Designed changes in a three-helix minibinder against the DUF2118 domain-containing protein

An arginine marks the binding site on the DUF2118 domain-containing protein: a positive charge on a strand whose neighbors in the site are mostly nonpolar. Around it lie valine, leucine and isoleucine side chains, an aspartate on another strand, and loops rich in proline and tyrosine. The binder is a 71-residue minibinder made of three helices. Every structure and every effect described here is computed; nothing has been measured in the laboratory.

Target sequence: MVEPRDRRNPYLIPRLYIEGIKGDEYLVESGEGVYKRSKSCPSGSRCYGKAIYGVELDSILDLLEKKVKRSFIVEPGDKPGEGILVESGVHAEPIPVSGKRAVIEVLEGDEVKEGDVLGLIVTGKYELRKVRSHVDGIVVYIYSSPMGPPDENIVFIVPRDQVKRIKIEE

Starting binder sequence: QESKRLEYLSKLLIAKRNAKRPAVAGLPKDSSPEEIVKAMDAVDQEVAEAFKDYRKNPDKMEKAIEEFFNQ

Predicted structure:
């Protein structure tokens, strides 16, 4: 049997929804831990507007304070209908996976423990290094710079008890 | 218009990032760092070529990706 290729489709891009922004699509809470897709934000509702995943950074995350700036929901590309909600103010540990070239080995929604591999980098001296987490938590967001190479990525990890797993209905 | 162009570029970037993992995992265990860089650059070019059709036919992109991973 040929070794299976990674079954995660590279074109299954995560979706990002940010509380309080205007968009052409929203997630709206319809029950405890349950959200519905909507074309509009009903008056008086708490809505999460669709944003562009992966390249947004300053609008949702503060690298200096290591905090979530605005509540957001990420729907992983390989788990449609399952969302990861983080609230404004929670701690988000930024872990760079950056080098001459870089490979990310975790996905949004993954739980990691201290010491777990997040990715592999090739340094400017052509050395291979594994980048490991120094914290326990859930991978909630992965920023990737469009300016590479050199490859620049930041994996954001939030403590498990500060992450809400939600359901998204059609 | 401008937001749709940014969304396209974001999807291209994320697809490149996502495709590197299986490409590197498929290399011999004793591959050199130079061979790994070469594989990553090849994946970047392969994904960019696939995305040319996305510009023309967005619906075809999703189907082509599914067919690729089911082979």
């Amino acid at each position: 049997m040929v070794e299976p290729r990674d079954r995660r489709n590279p074109y299954l891009i995560p979706r990002l929804y940010i509380e309080g922004i205007k968009g052409d699509e929203y997630l709206v809470e319809s029950g405890e831990g349950v959200y519905k897709r909507s074309k509009s934000c009903p008056s008086g509702s708490r809505c999460y507007g669709k944003a562009i995943y992966g390249v947004e950074l300053d609008s949702i995350l503060d690298l200096l304070e290591k905090k979530v700036k605005r509540s957001f929901i990420v729907e992983p590309g390989d788990k449609p209908g399952e969302g990861i909600l983080v609230e404004s103010g929670v701690h988000a540990e930024p872990i760079p996976v950056s080098g001459k070239r870089a490979v990310i080995e975790v996905l949004e929604g993954d739980e990691v423990k201290e010491g777990d591999v997040l990715g592999l980098i090739v340094t400017g001296k052509y050395e291979l290094r594994k980048v490991r987490s120094h914290v326990d938590g859930i991978v909630v967001y992965i920023y990737s710079s469009p300016m590479g190479p050199p490859d620049e990525n930041i994996v954001f990890i939030v403590p498990r008890d500060q992450v809400k797993r939600i359901k998204i209905e059609e | 218009q401008e937001s749709k162009r940014l969304e396209y570029l974001s999807k291209l970037l994320i697809a490149k990032r996502n495709a590197k993992r299986p490409a590197v995992a498929g290399l011999p265990k004793d591959s050199s760092p130079e061979e790994i860089v070469k594989a990553m650059d090849a994946v970047d070019q392969e994904v960019a070529e696939a995305f040319k059709d996305y510009r023309k036919n967005p619906d075809k992109m999703e189907k082509a990706i599914e067919e690729f991973f089911n082979q």

The arginine is R101 of the target. In the starting model, D41 on binder helix 2 forms a salt bridge with it, while binder V37 and M40 lie alongside. Binder helix 1 runs across the site: L6 and S10 meet target I52, Y53 and V55, R17 pairs with target E108, and K20 pairs with target D151. Further along helix 2, binder P33, E34 and I36 cover target Y126 and L128. Binder helix 3 places I65 and F69 against target Y11 and P10.

The first variant combines R17→F, E34→Y and V47→A. The predicted change in binding is a decrease, and the starting design remains the best design so far. Binder R17 contacts target I104 and I142, pairs with E108 and hydrogen-bonds to the backbone of I142; F17 keeps none of this and rests on target S144. Y34 stays against target Y126, and position 47 has no steady target contact before or after. The pose also moves. One plausible reason is that a phenylalanine ring cannot make the polar contacts on offer near position 17, though the changes are not separated.

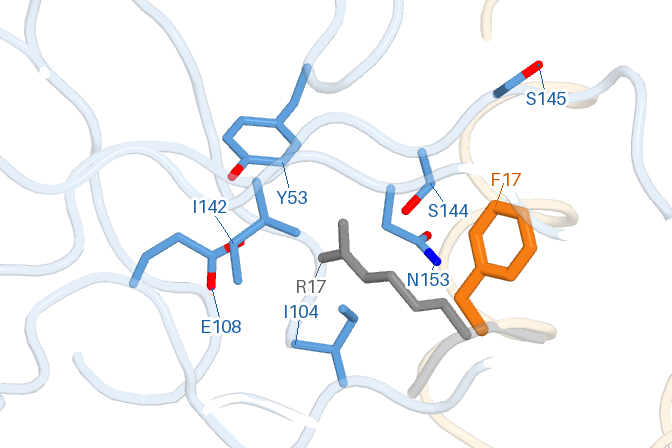
Close-up of R17→F with target residues I104, E108, I142 and S144; the old side chain is gray, the new one orange and the target's residues blue. These views use one predicted model apiece and draw its polar contacts as dashes; the description keeps to bonds found in a majority of the models.

The next variant carries P22→Q on helix 1. In this binder, the change is predicted to improve binding, and it is carried forward in the new best design so far. Binder P22 has no steady target contact, and Q22 only grazes target Y11. Elsewhere, binder L9 gains contact with target P146 and E62 with target I13, while L13 loses S145. Glutamine fits into a helix more easily than proline, which may help the binder hold its shape.

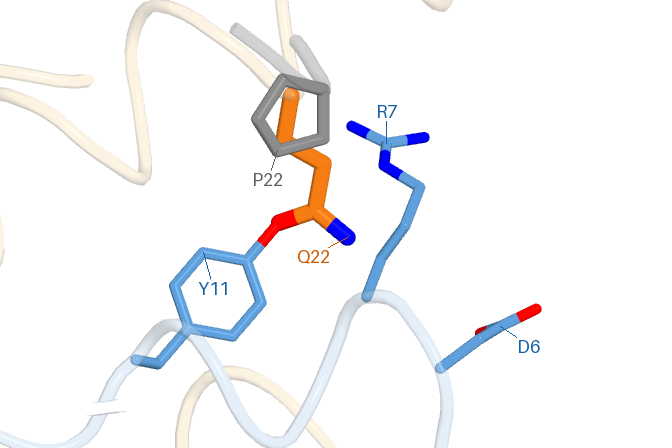
Close-up of P22→Q with target residues D6, R7 and Y11.

S31→A changes the loop between helices 1 and 2. If the binder takes on this change, its engagement with the target will likely be impaired, so Q22 alone is kept. Binder S31 makes no steady target contact, and A31 comes only marginally near target L128. The pose shifts, however: binder K20 loses its salt bridge with target D151, L9 leaves P146 and E62 leaves I13. New contacts from binder Q22 to target R7 and R8, and from E66 to Y11, do not appear to compensate. The lost charge pair may contribute, but the small local change does not itself explain the shift.

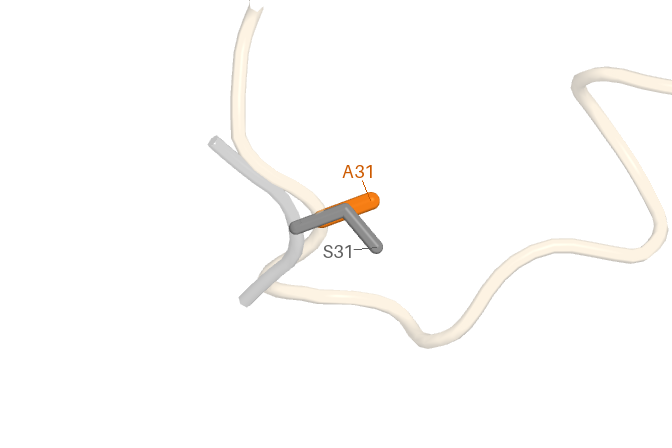
Close-up of S31→A, with no target residue near enough to be drawn.

M40→L swaps one nonpolar side chain for another on helix 2. The variant's affinity for the target is estimated to be lower than that of the best design so far, which stands. Binder M40 lies over target R101, A102 and V103; L40 keeps R101 and V103 but not A102. Binder R21 gains target E105, while V24 loses V103, and E62 loses both I13 and its salt bridge with target R15. With the local contacts so similar, the model does not clearly explain the result.

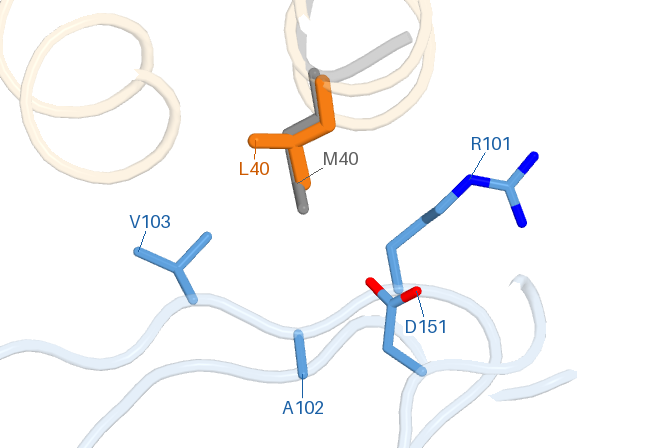
Close-up of M40→L with target residues R101, A102, V103 and D151.

E66→K reverses a charge on helix 3. In this variant, the bond with the target is predicted to be about as strong as in the best design so far, and the change is not adopted. Binder E66 rests on target L12, whereas K66 rests on target Y11; binder L6 also gains I52. Neither side chain forms a salt bridge here, which may be why the sign of the charge matters little.

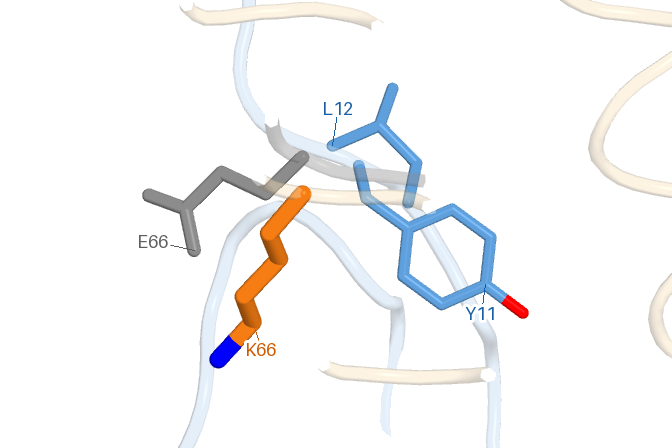
Close-up of E66→K with target residues Y11 and L12.

E7→Y puts an aromatic ring near the start of helix 1. Set against the best design so far, the variant is predicted to bind far worse, and it is dropped. Both binder E7 and Y7 make only slight contact with target I52, so the local contacts do not account for so large a drop. The pose shifts, and with it binder K20 loses its salt bridge with target D151, while E62 loses I13 and R15. Binder R17 gains I142. The bulk of tyrosine may be what disturbs the fit.

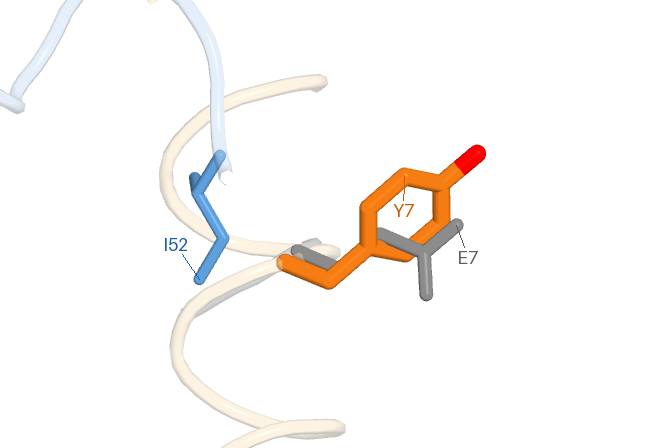
Close-up of E7→Y with target residue I52.

E62→P alters helix 3. The predicted change in binding is a decrease, and the best design so far is unchanged. Binder E62 lies against target I13 and forms a salt bridge with target R15; P62 has no steady target contact. Binder R17 gains I142 elsewhere. A likely reason is that proline has neither the reach nor the negative charge to replace glutamate at this spot.

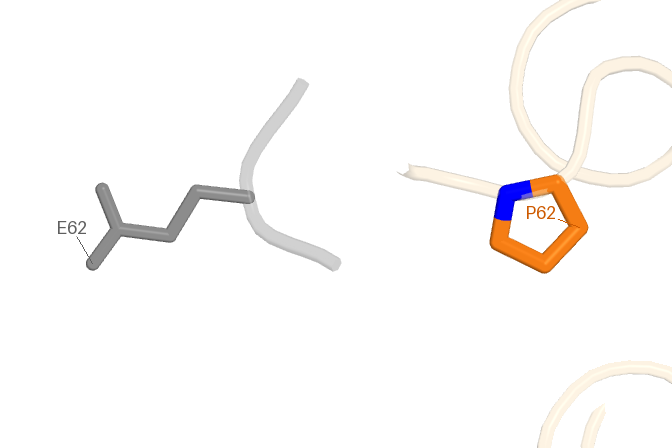
Close-up of E62→P, with the old binder laid onto the new pose and no target residue near enough to be drawn.

The next variant joins N18→E, I36→V and V43→A. In this binder, the combination is predicted to improve binding, and all three changes are carried forward with Q22. Binder N18 hydrogen-bonds to the backbone of target P10, while E18 lies against P10 and Y11. I36 touches target L128, and V36 reaches both V122 and L128. Position 43 has no steady target contact in either form. Binder L6, S10 and I14 gain target I52, V55 and Y11 respectively, although V24 loses V103 and E62 loses its pairing with R15. The added nonpolar contacts may help, but the gain belongs to the set, not to any one change.

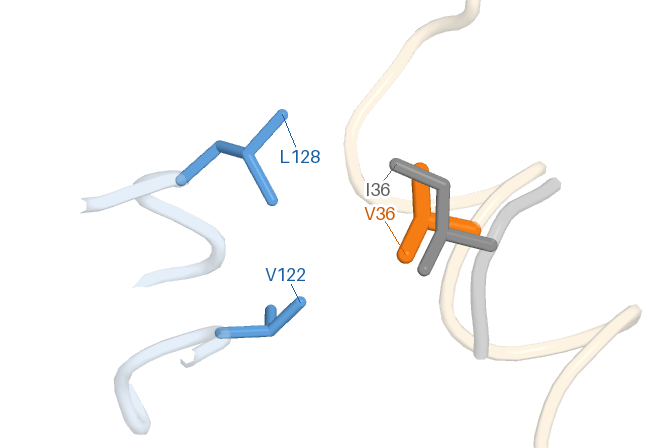
Close-up of I36→V with target residues V122 and L128.

R17→K, P33→N and E62→D are tested together on this new background. If the binder takes on these changes, its engagement with the target will likely be impaired, and none is kept. Binder R17 contacts target I104 and pairs with E108; K17 instead hydrogen-bonds to target S144. P33 covers target Y126 and L128, but N33 keeps only L128. D62 still reaches target I13. Binder I14 also loses Y11 and Y53, and S10 loses V55. Asparagine is more polar than proline and may suit the nonpolar surface near position 33 less well, but the three effects cannot be told apart.

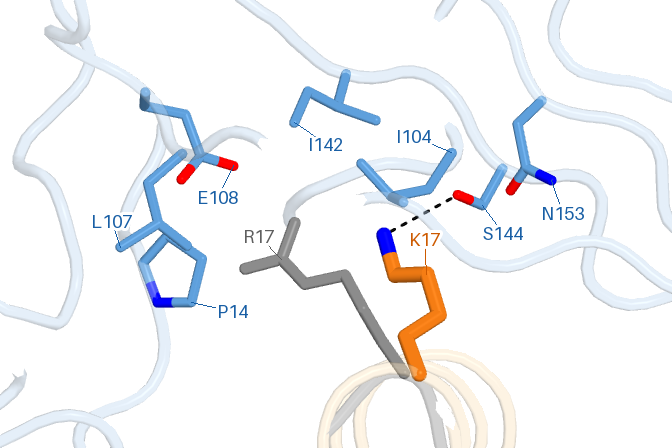
Close-up of R17→K with target residues I104, E108, I142 and S144.

D41→A, E66→P and F69→E come as another set. The variant's affinity for the target is estimated to be lower than that of the best design so far, which is retained. Binder D41 forms a salt bridge with target R101; A41 only rests against that arginine. E66 and F69 both touch target Y11, whereas P66 skims R7, R8 and P10, and E69 skims R8. The pose shifts and several helix 1 contacts rearrange. Losing the negative charge opposite R101 is a plausible cost, though the changes at 66 and 69 may share it.

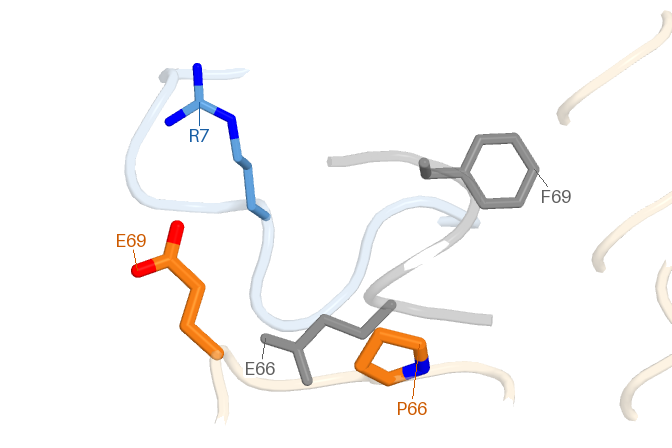
Close-up of E66→P and F69→E with target residue R7, the old binder laid onto the new pose.

E66→S is made alone. In this variant, the bond with the target is predicted to be about as strong as in the best design so far, and glutamate stays. Binder E66 rests on target Y11; S66 hydrogen-bonds to the backbone of target P10. Binder I65 and F69 gain L12 and E62 regains its salt bridge with R15, but E18 loses P10 and Y11, and I14 loses Y11. A new polar contact and these exchanges may roughly balance.

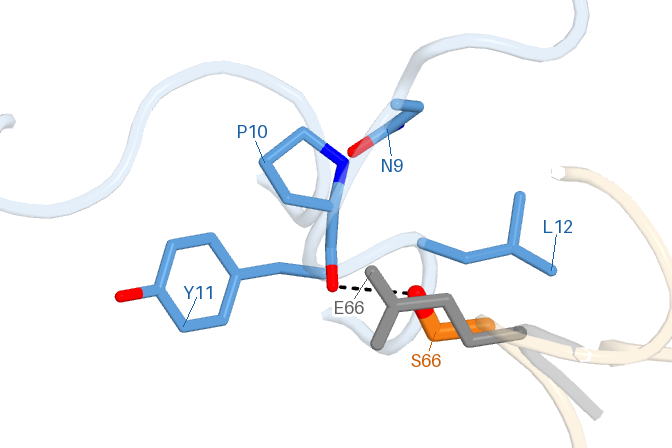
Close-up of E66→S with target residues N9, P10, Y11 and L12.

R21→Q removes a positive charge from helix 1. Set against the best design so far, the variant is predicted to be indistinguishable in binding, and the change is not adopted. Binder R21 lies on target V103. Q21 keeps that contact, adds target R5 and hydrogen-bonds to the backbone of E3. Binder E18 gains a salt bridge with R5, although R17 now sits near that same like-charged residue. Since R21 forms no salt bridge, losing its charge may cost little.

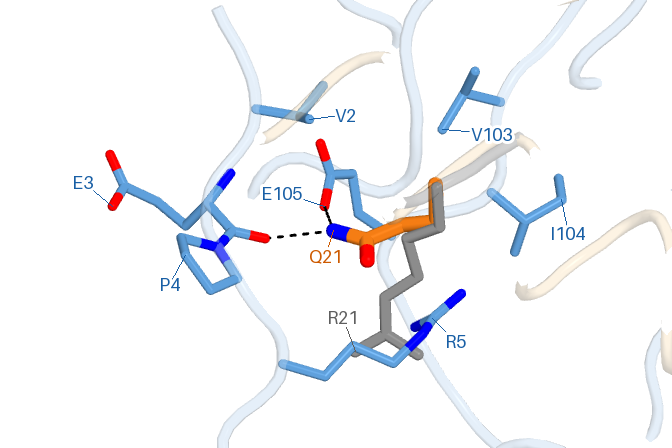
Close-up of R21→Q with target residues E3, R5, V103 and E105.

L13→M, R21→T and E34→R are combined. The predicted change in binding is essentially none, so the earlier residues remain. Binder L13 touches target S144 and P146, while M13 keeps only P146. R21 gives up target V103 as T21 hydrogen-bonds to target R5. At position 34, both glutamate and arginine lie against target Y126. Methionine is nonpolar like leucine, which may soften the change at 13, but small effects could also cancel within the set.

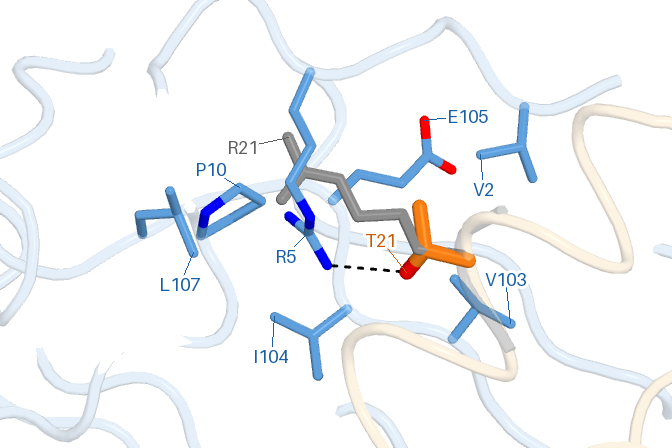
Close-up of R21→T with target residues R5, V103, I104 and E105.

R17→N shortens the side chain and removes its charge. In this binder, the change is predicted to leave binding about the same, and arginine is retained. Binder R17 contacts target I104 and pairs with E108. N17 loses that salt bridge but still touches I104 and hydrogen-bonds to its backbone. Binder K20 gains V103 and R21 gains E105, while I14 loses Y53. The new hydrogen bond may offset the lost charge pair.

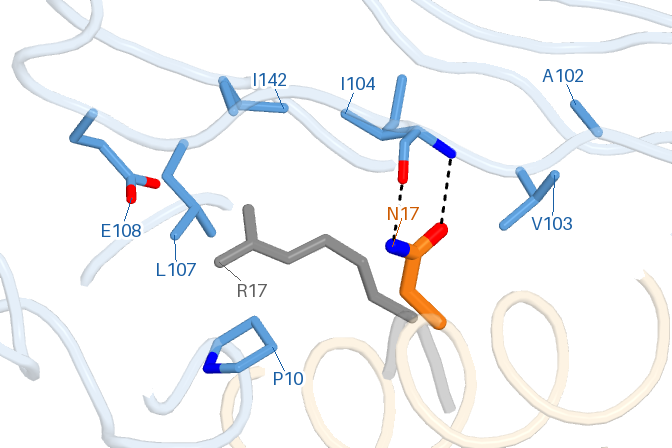
Close-up of R17→N with target residues V103, I104, E108 and I142.

R21→K keeps the positive charge. If the binder takes on this change, its engagement with the target will likely be preserved, and the best design so far is unchanged. Binder R21 lies on target V103; K21 makes only light contact with V103, I104 and E105. Binder K20 gains V103, and E62 regains its salt bridge with R15. The similar charge and size of the two side chains may explain the small effect.

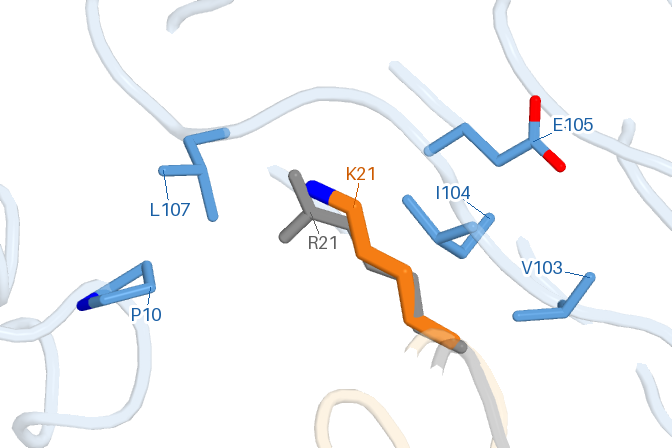
Close-up of R21→K with target residues V103, I104 and E105.

E34→H, M40→D and N70→F are tried together. The variant's affinity for the target is estimated to be close to that of the best design so far, and none of the three is adopted. Binder H34 remains on target Y126. M40 covers target R101, A102 and V103, while D40 sits near the like-charged D151. N70 hydrogen-bonds to target Y11, whereas F70 rests on P10. Binder V24 gains V103 and P33 gains E127, but K11 loses I13. The cost of placing one acid near another may be offset elsewhere in the set, so this does not show that aspartate suits position 40.

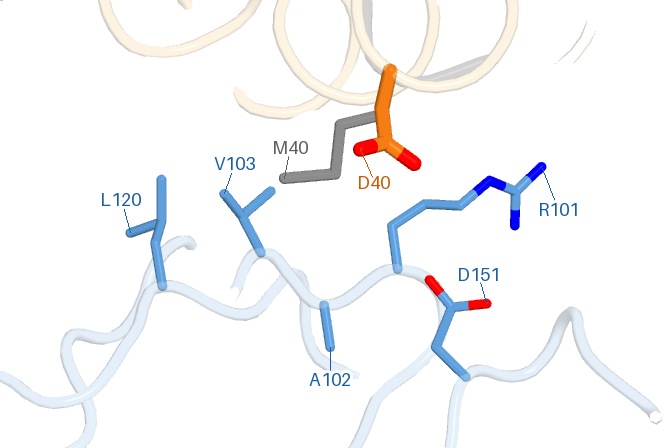
Close-up of M40→D with target residues R101, A102, V103 and D151.

V36→I returns one position to its starting residue. In this variant, the bond with the target is predicted to be about as strong as in the best design so far, so valine stays. Binder V36 touches target V122 and L128; I36 touches only L128, while E62 regains its salt bridge with R15. Both side chains are nonpolar and branched, which may make them nearly interchangeable. By implication, V36 alone is unlikely to account for the earlier gain made with E18 and A43.

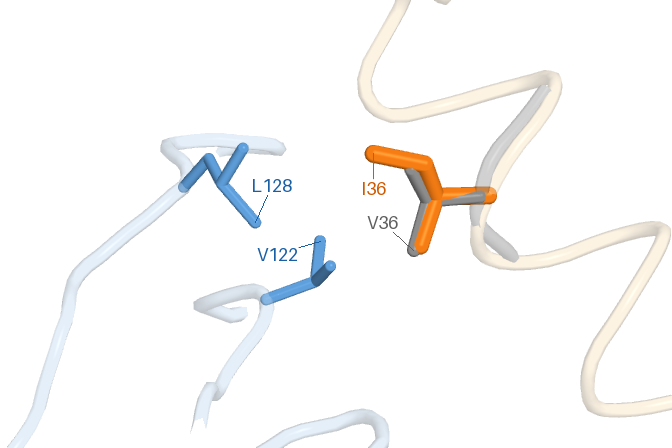
Close-up of V36→I with target residues V122 and L128.

K11→E, I14→L and K20→E change three positions on helix 1. Set against the best design so far, the variant is predicted to bind less well, and it is not carried forward. Binder K11 rests on target I13, which E11 hardly reaches. I14 contacts target Y11, I13, P14 and Y53; L14 loses Y11. K20 pairs with target D151 and hydrogen-bonds to the backbone of A102, while E20 pairs with R101 instead. The pose shifts, and binder L9 and S10 lose P146 and V55. Reversing the charge that meets D151 may contribute, but the set does not isolate it.

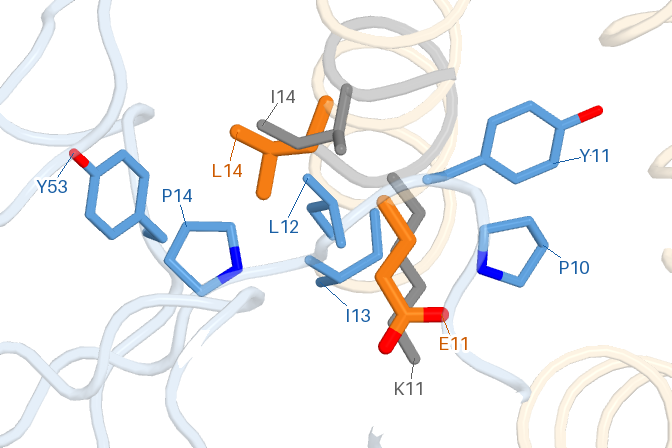
Close-up of K11→E and I14→L with target residues Y11, I13, P14 and Y53.

The overall best design therefore carries P22→Q, N18→E, I36→V and V43→A, and it is predicted to bind far better than the starting binder. Its modelled interface is confident, but whether it binds in reality is unknown.

Final binder sequence: QESKRLEYLSKLLIAKREAKRQAVAGLPKDSSPEEVVKAMDAADQEVAEAFKDYRKNPDKMEKAIEEFFNQ

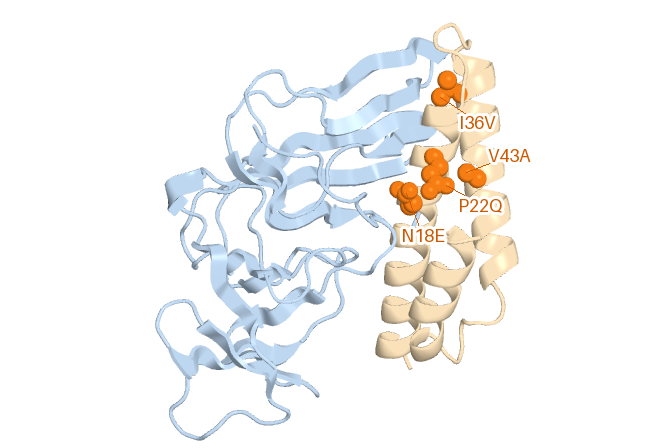
The whole final complex, with the target pale blue, the binder pale orange and the side chains that differ from the start shown as orange spheres.

For this target, the predictions favor a binder that matches two charges and covers the nonpolar surface around them. Target R101 calls for an acid, supplied by binder D41, and target D151 for a base, supplied by K20. The variants that removed or reversed these charges were predicted to be worse, but always alongside other changes. The loop surface of target Y11, I13, P14 and Y53 suits nonpolar side chains such as binder I14, I65 and F69. Target V122 and L128 accept either valine or isoleucine at binder position 36. Methionine at 40 is the safer choice: leucine alone was predicted to be worse, while aspartate was neutral only in company.

Binder E62 is best kept, since proline alone was predicted to weaken binding and aspartate appeared in a weaker set. Q22 is favored on its own, E18 only as part of its set. Positions 21 and 66 are more forgiving: glutamine or lysine at 21, and lysine or serine at 66, made little predicted difference. Position 17 tolerates asparagine, but phenylalanine and lysine appeared only in weaker sets. What to avoid most clearly is tyrosine at position 7, followed by alanine at 31; neither position makes a strong contact, yet both changes were predicted to shift the pose and cost the pairing with D151.